# Substitutions in a minibinder against a bacterial periplasmic heavy metal sensor

Target, a bacterial periplasmic heavy metal sensor: MEDGAGSFGVRRPLRFMAHRLELREEQVAELAAILDEMKTERAQAAVDHRRSVGVFADALAGEAFDEKAALEAAASRVKSAERLRDAVVRTLKRTHALLDADQRKQLAYLLRSGQLTI

Starting binder: SSPEDVYEAYKQLVRRFFSEEKAEKILKELEEIMRKYGKTLSPEEIDDKLLDVAEKYFDDEDVYFAFMANLAFLP

Predicted structure:
């Protein structure tokens, strides 16, 4: 059983988006790659978050609070957020380059109205 | 993200797009699919069945497009 990559990933929603946006096959492949990269970055961020929680737990469990470990884990959270920020902007930039003006307006409206969450 | 996380995100999306009454009905249908097929069908086949359920309840193509766009971006 294929884990992770297939569940609501890019297959059927991507085909619908491609049909609605009238993308060519090579453009569909590019959109799939863009979305896969974003999903990978979100998965890495989740791993980083889970690691930091473990460090915070260890810092609390000892006789003395391990302030150095806690500060390092907190700094790691900042770096993870910066990496995710960069991934979001890169995703949006590549998507912008892929779409024409009318399609850009549709996606922008979904974001502005709150109907699409990134 | 784990398969459980993705399924929870899908359920939250259903709650976001539909009234409480319709969302509850849809979510019950999703749970039946997971109970019947969760251990036997491939993830791809299960995803198709889950999407088929929600699709039946949309009557506006632009709203359906928004729903599908969110799914494409799901973690």
């Amino acid at each position: 059983m294929e884990d992770g990559a297939g569940s609501f990933g890019v297959r059927r929603p991507l085909r619908f988006m491609a049909h609605r946006l009238e993308l060519r096959e090579e453009q569909v492949a590019e959109l799939a790659a863009i979305l896969d990269e974003m999903k990978t970055e979100r998965a890495q961020a989740a791993v980083d978050h889970r690691r930091s929680v473990g460090v915070f737990a260890d810092a609390l469990a000892g006789e003395a609070f391990d302030e150095k470990a806690a500060l390092e884990a907190a700094a790691s959270r900042v770096k993870s957020a910066e990496r995710l920020r960069d991934a979001v902007v890169r995703t949006l930039k590549r998507t912008h380059a892929l779409l024409d003006a009318d399609q850009r307006k549709q996606l922008a409206y979904l974001l502005r109205s709150g109907q699409l969450t990134i | 993200s784990s398969p459980e996380d993705v399924y929870e995100a899908y359920k939250q999306l259903v709650r976001r797009f539909f009234s409480e009454e319709k969302a509850e009905k849809i979510l019950k249908e999703l749970e039946e699919i997971m109970r019947k097929y969760g251990k036997t069908l491939s993830p791809e086949e299960i995803d198709d069945k889950l999407l088929d359920v929600a699709e039946k309840y949309f009557d506006d193509e632009d709203v359906y497009f928004a729903f599908m766009a969110n799914l494409a971006f799901l973690p």

All structures and effects on binding here are a model's predictions, and none was measured.

## Position 70 and the loop before helix 3

The first variant, N70M, ranked far lower than the starting design, which served as the template. Asn70, on the binder's helix 4, had hydrogen-bonded to the backbone of target Gln115 and Thr117 while resting against Leu116. Methionine has no amide to make those bonds, which probably explains the drop, although the variant could not be placed reliably on the target.

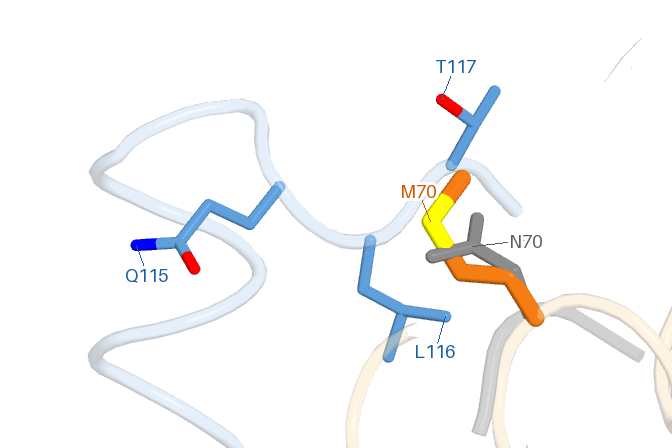
N70M overlaid on the template's pose beside target Gln115, Leu116 and Thr117, with the old side chain gray, the new one orange and target residues blue. These views use one predicted model apiece and draw its polar contacts as dashes; the description keeps to bonds found in a majority of the models.

L41Q scored about level with the template and was not kept. Neither leucine nor glutamine at this binder loop position touched the target consistently, so the change in polarity presumably mattered little.

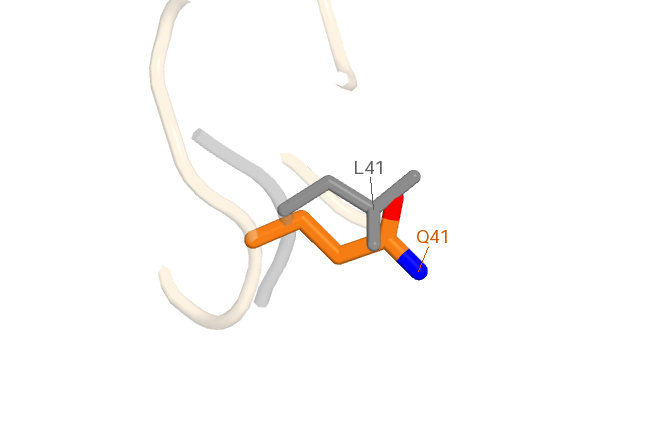
L41Q, with no target residue near enough to be drawn.

## Helix 3 and the end of helix 4

With D48R, predicted binding was far weaker. Asp48, on the binder's helix 3, had held target Arg12 through a salt bridge and a backbone hydrogen bond. No dependable pose emerged for the variant, but replacing the acid with arginine would be expected to turn attraction into repulsion.

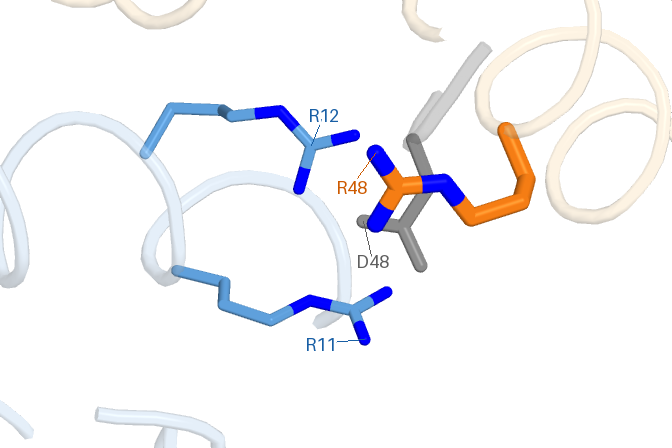
D48R with target Arg11 and Arg12.

The combination of E44Y, E55W and F73S also ranked far lower, and its binding mode was uncertain. On helix 3, Glu44 and Glu55 had formed salt bridges with target Arg11 and Arg12, respectively. On helix 4, Phe73 had packed against target Leu35, Leu116 and Ile118. Aromatic rings cannot supply the missing charges, and serine is too small and polar to replace the phenyl ring, so any of these substitutions could have contributed.

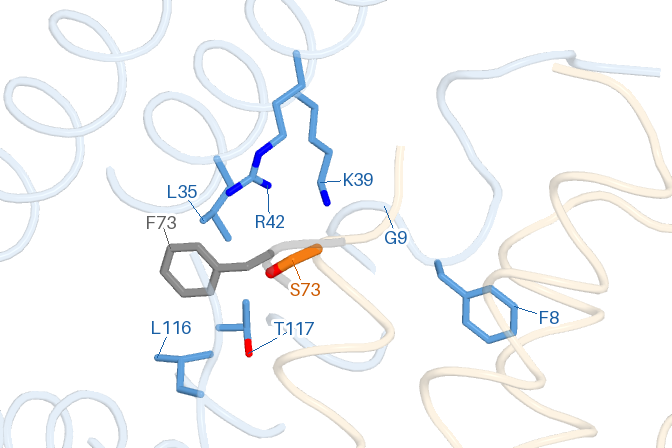
F73S overlaid on the template's pose, with target residues including Leu35, Arg42 and Leu116.

A variant carrying V6L, E44Y and L71G scored far below the template. Binder Val6, on helix 1, had touched target Phe8, and Leu71, on helix 4, had covered Phe8 and Pro13. Glycine removes that nonpolar surface and tends to destabilize helices, while Tyr44 again gave up the charge facing Arg11. With no trustworthy pose, the individual effects remained unclear.

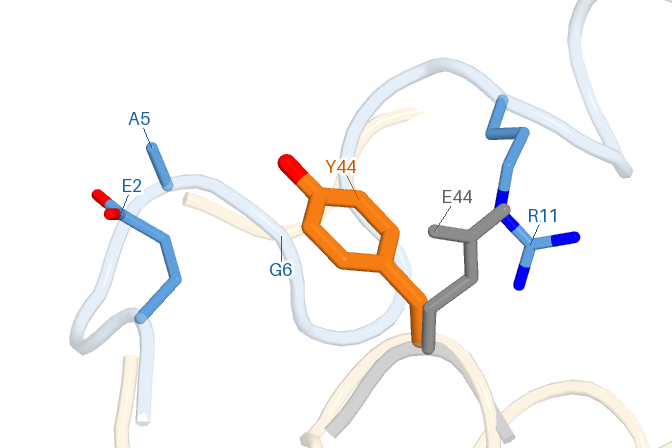
E44Y overlaid on the template's pose near target Glu2, Ala5, Gly6 and Arg11.

D48S with A72E was predicted to bind far more weakly, again without a settled pose. Serine could not preserve binder Asp48's salt bridge to target Arg12. Ala72, on helix 4, had only made a backbone hydrogen bond to target Lys39, but a glutamate there would sit near the target's nonpolar Pro13, Leu14 and Met17. Both the lost charge and the added one were plausible liabilities.

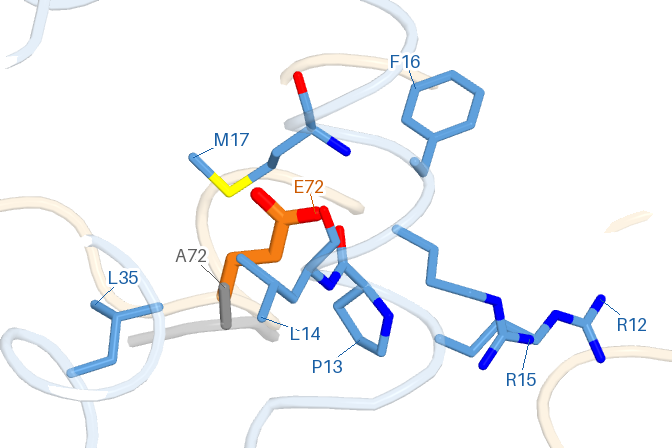
A72E overlaid on the template's pose, with target residues including Pro13, Leu14, Met17 and Leu35.

Pairing E61P with L74V left the ranking essentially unchanged, and the template stayed. At the start of the binder's helix 4, where proline is often tolerated, Pro61 kept the backbone hydrogen bond that Glu61 had made to target Arg20. At the other end, Val74 lost Leu74's backbone bond to target Lys39 and only grazed the surface. Binder Phe73 also lost its backbone bond to target Arg42, so these bonds appeared dispensable in this variant.

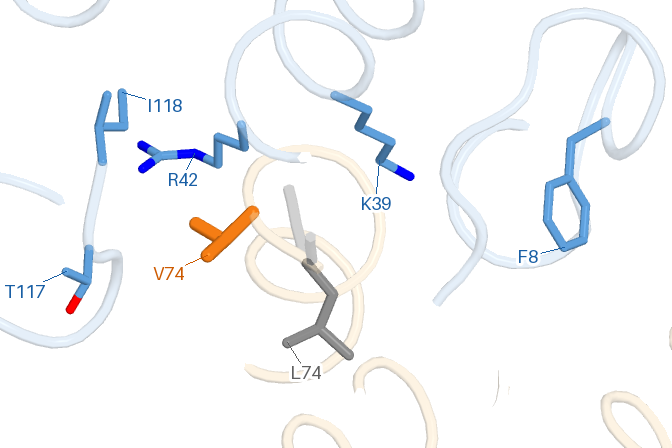
L74V with target residues including Lys39, Arg42 and Thr117.

D52R was expected to hurt binding severely. Binder Asp52 lay one helical turn from Asp48 and also formed a salt bridge with target Arg12. The variant's placement was unreliable, but this second charge reversal suggested that Arg12 favors a cluster of acids opposite it.

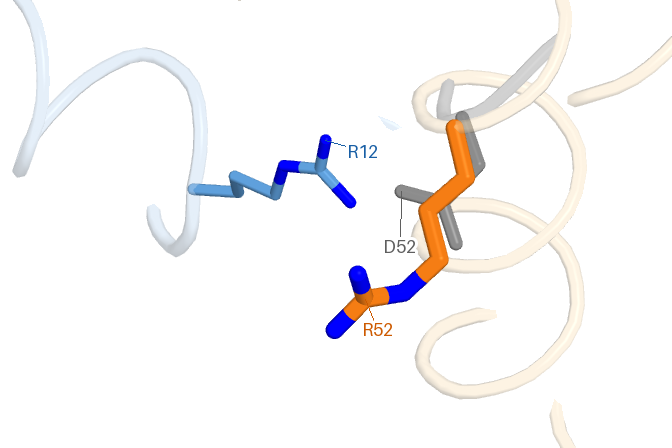
D52R overlaid on the template's pose beside target Arg12.

Together, L51R and N70R ranked far lower and gave no convincing complex. Binder Leu51, on helix 3, had packed against target Phe8 and Arg12, so an arginine there would bring like charges together. Arg70 can donate hydrogen bonds, but it is probably too long to reproduce asparagine's fit against the target backbone. Either could have been responsible.

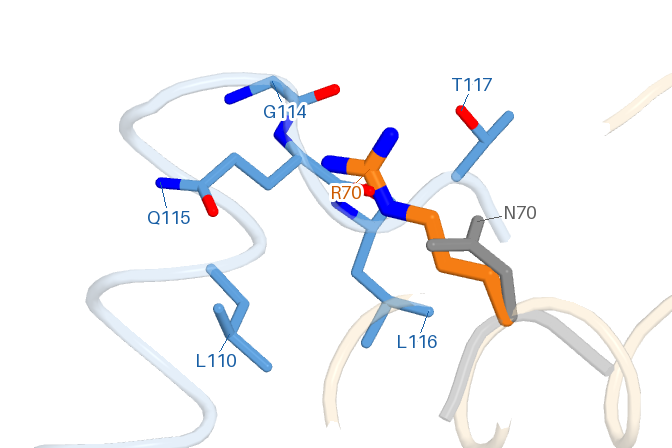
N70R overlaid on the template's pose, with target residues including Gln115, Leu116 and Thr117.

## Positions 72 and 47

A72F scored far above the starting design and became the template. In place of alanine's backbone bond to target Lys39, Phe72 packed against target Val10, Pro13, Leu14, Met17 and Leu35. The ring apparently covered a hydrophobic patch that a methyl group had left unfilled. Nearby contacts shifted too: binder Leu74 traded its bond to Lys39 for packing on target Phe8, which binder Leu50 no longer touched.

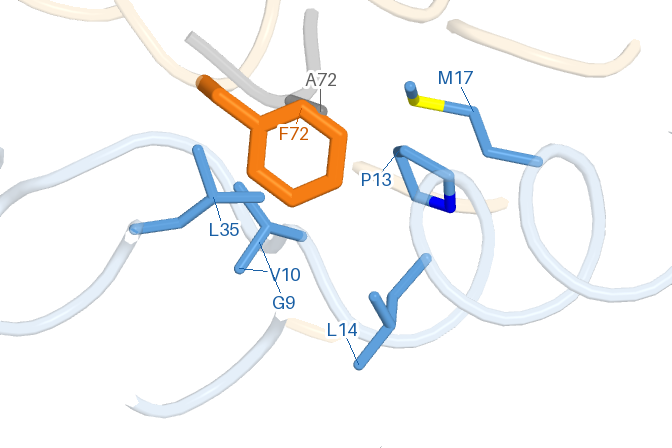
A72F with target residues including Val10, Pro13, Leu14, Met17 and Leu35.

Predicted binding became far weaker with D47S. In the new template, Asp47 on helix 3 had packed on target Phe8 and hydrogen-bonded to the backbone of Gly9. Serine kept that bond but packed on Gly9 instead, and binder Leu51 lost contact with target Phe8 and Pro13. Gains elsewhere, including a bond from binder Glu44 to the target's Arg11 backbone, did not appear to compensate. The lost packing may have mattered, as may the removal of an acid near the target's arginines.

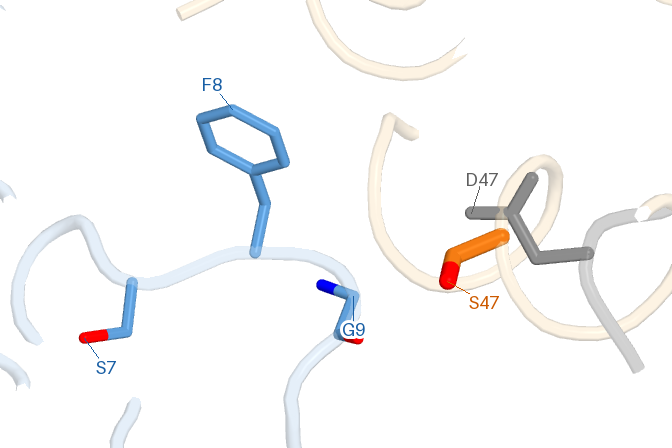
D47S with target Ser7, Phe8 and Gly9.

D47E combined with F72V ranked higher and was adopted as the template. The longer Glu47 formed a salt bridge with target Arg11 and packed on Pro13, replacing aspartate's contacts with Phe8 and Gly9. Val72 no longer reached target Val10 or Leu35 but still covered Pro13, Leu14 and Met17.

Binder Leu71 also gained a backbone bond to target Arg11, and Phe73 gained packing on target Met17 and Leu107, while binder Val6 and Tyr10 let go of Phe8. The interface seemed to shift away from Phe8 toward Arg11, though neither substitution could be credited alone.

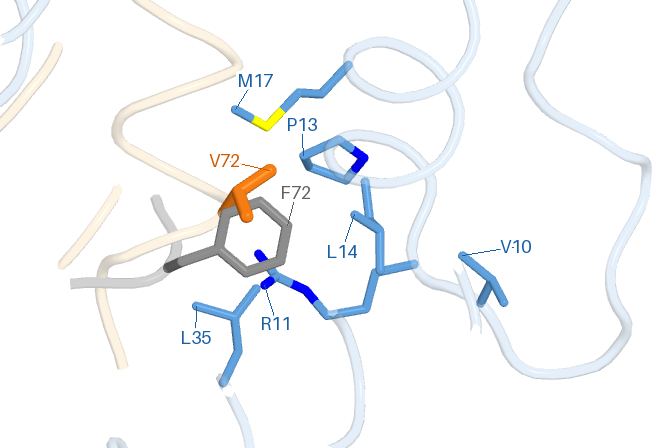
F72V with target residues including Pro13, Leu14 and Met17.

## Around the two C-termini

The variant with E44D and N70S was predicted to bind more weakly than the template. Binder Glu44 had by then no consistent target contact, and Asp44 only brushed target Arg11. Ser70 kept the hydrogen bond to the target's Gln115 backbone but lost both the bond to Thr117 and the packing on Leu116. That made the shorter serine the likelier cause, although it was not tested separately.

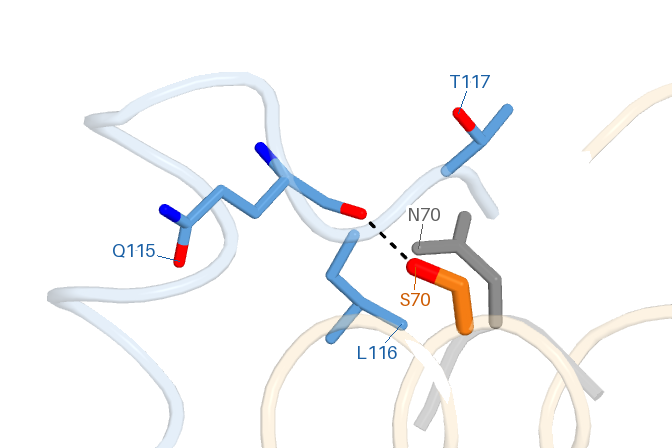
N70S with target Gln115, Leu116 and Thr117.

P75L was expected to help binding, and it was carried forward. Proline at the binder's last position had made only marginal contact with target Lys39. Leucine packed against target Arg11 and formed a backbone hydrogen bond with Lys39, perhaps because a freer backbone let the terminus settle against the target.

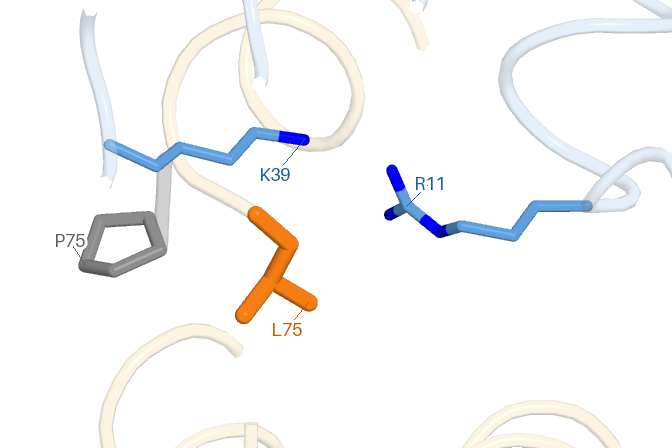
P75L with target Arg11 and Lys39.

R16K, D59T and A69V together scored above the template and replaced it. On the binder's helix 1, Lys16 kept arginine's hydrogen bonds to target Thr117 and the Gly114 backbone, but packed on Gln115 instead of bonding to its backbone. Loop position 59 had no lasting target contact as either aspartate or threonine.

On helix 4, Ala69 had only skimmed target Met17, Leu110 and Leu116, whereas Val69 packed against them, and binder Phe73 lost its Met17 contact. Better filling of this hydrophobic site was a plausible source of the gain, but no variant isolated it.

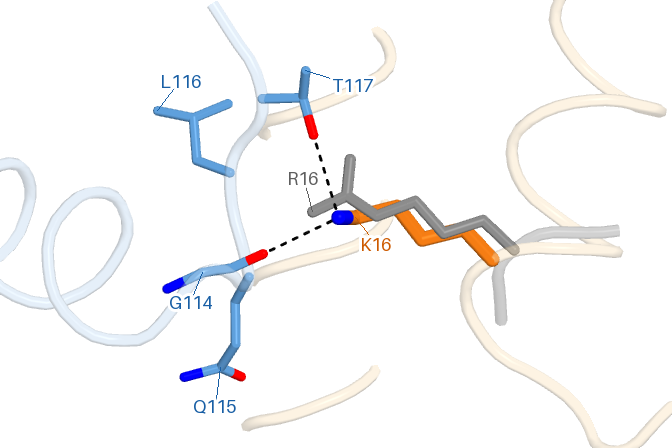
R16K with target Gly114, Gln115, Leu116 and Thr117.

## The face of helix 4 and position 47

M68G ranked far lower than the template. Binder Met68 had lain against target Pro13 and Phe16, while glycine kept only a faint contact with Pro13. Uncovering that surface and putting a flexible residue in mid-helix probably both cost something, and a new bond from binder Lys16 to the target's Gln115 backbone did not make up for it.

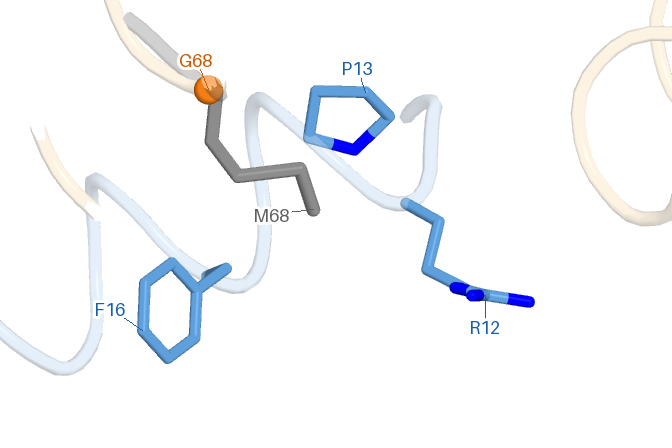
M68G with target Arg12, Pro13 and Phe16.

With F65V, F73L and L74K, predicted binding was far weaker. Binder Phe65 had spanned target Phe16, Met17, Arg20, Leu21 and Leu110, but valine reached only Phe16. Leu73 kept the backbone bond to target Arg42 and lost Phe73's packing on Leu35, Leu107, Leu116 and Ile118. Position 74 stayed peripheral, though it now carried a positive charge near Arg42.

Elsewhere, binder Lys16 lost its hydrogen bonds to target Gly114 and Thr117, and the salt bridge to target Arg20 passed from binder Asp62 to Glu61. The smaller side chains at 65 and 73 likely left the hydrophobic core underfilled, although their separate costs were unknown.

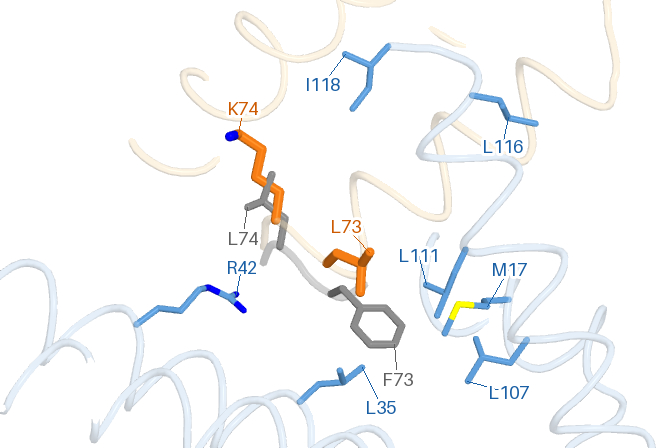
F73L and L74K with target residues including Leu35, Arg42, Leu107, Leu116 and Ile118.

E47K scored below the template. Binder Glu47's salt bridge to target Arg11 and its packing on Pro13 disappeared, and lysine found no stable contact in their place. Binder Leu71 also lost its backbone bond to Arg11. Like the serine variant, this was consistent with a preference for an acid at 47.

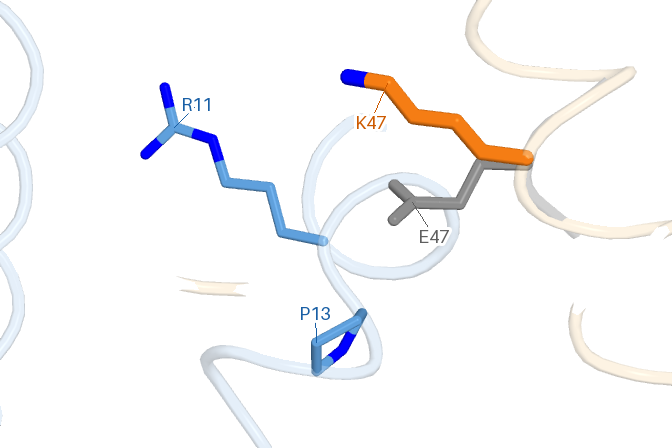
E47K with target Arg11 and Pro13.

## What this target wants from a binder

The best design overall carried R16K, D47E, D59T, A69V, A72V and P75L. It ranked far higher than the start, and its interface was predicted with confidence.

Final binder: SSPEDVYEAYKQLVRKFFSEEKAEKILKELEEIMRKYGKTLSPEEIEDKLLDVAEKYFTDEDVYFAFMVNLVFLL

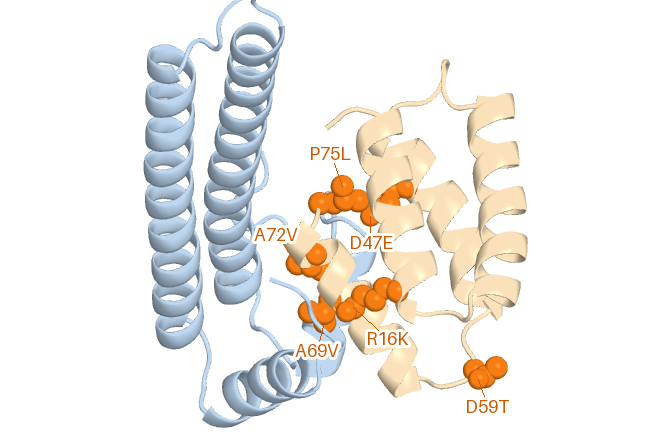
The final complex, with the target pale blue, the binder pale orange and side chains that differ from the start shown as orange spheres.

The predictions favor a well-filled hydrophobic face on the binder's helix 4. Phe65 and Met68 covered the target surface around Phe16, Val69 met Met17, Leu110 and Leu116, and Phe73 reached Leu35, Leu107 and Ile118. Position 72 did best with a nonpolar side chain larger than alanine against target Pro13, Leu14 and Met17.

On helix 3 they favor acids, with Glu47 facing target Arg11 and Asp48, Asp52 and Glu55 surrounding Arg12, alongside the nonpolar Leu51. They also favor asparagine at 70, whose compact amide bonded to the backbone of the target's C-terminal loop, and leucine over proline at 75. Binder positions 41, 61 and 74 looked more permissive.

The changes to avoid, on these predictions, are positive charge opposite the target's Arg11 and Arg12, removal of the acids at 47, 48 or 52, replacement of Asn70, and smaller side chains at 65, 68, 71 or 73. Of those packing positions, only 68 was tested on its own.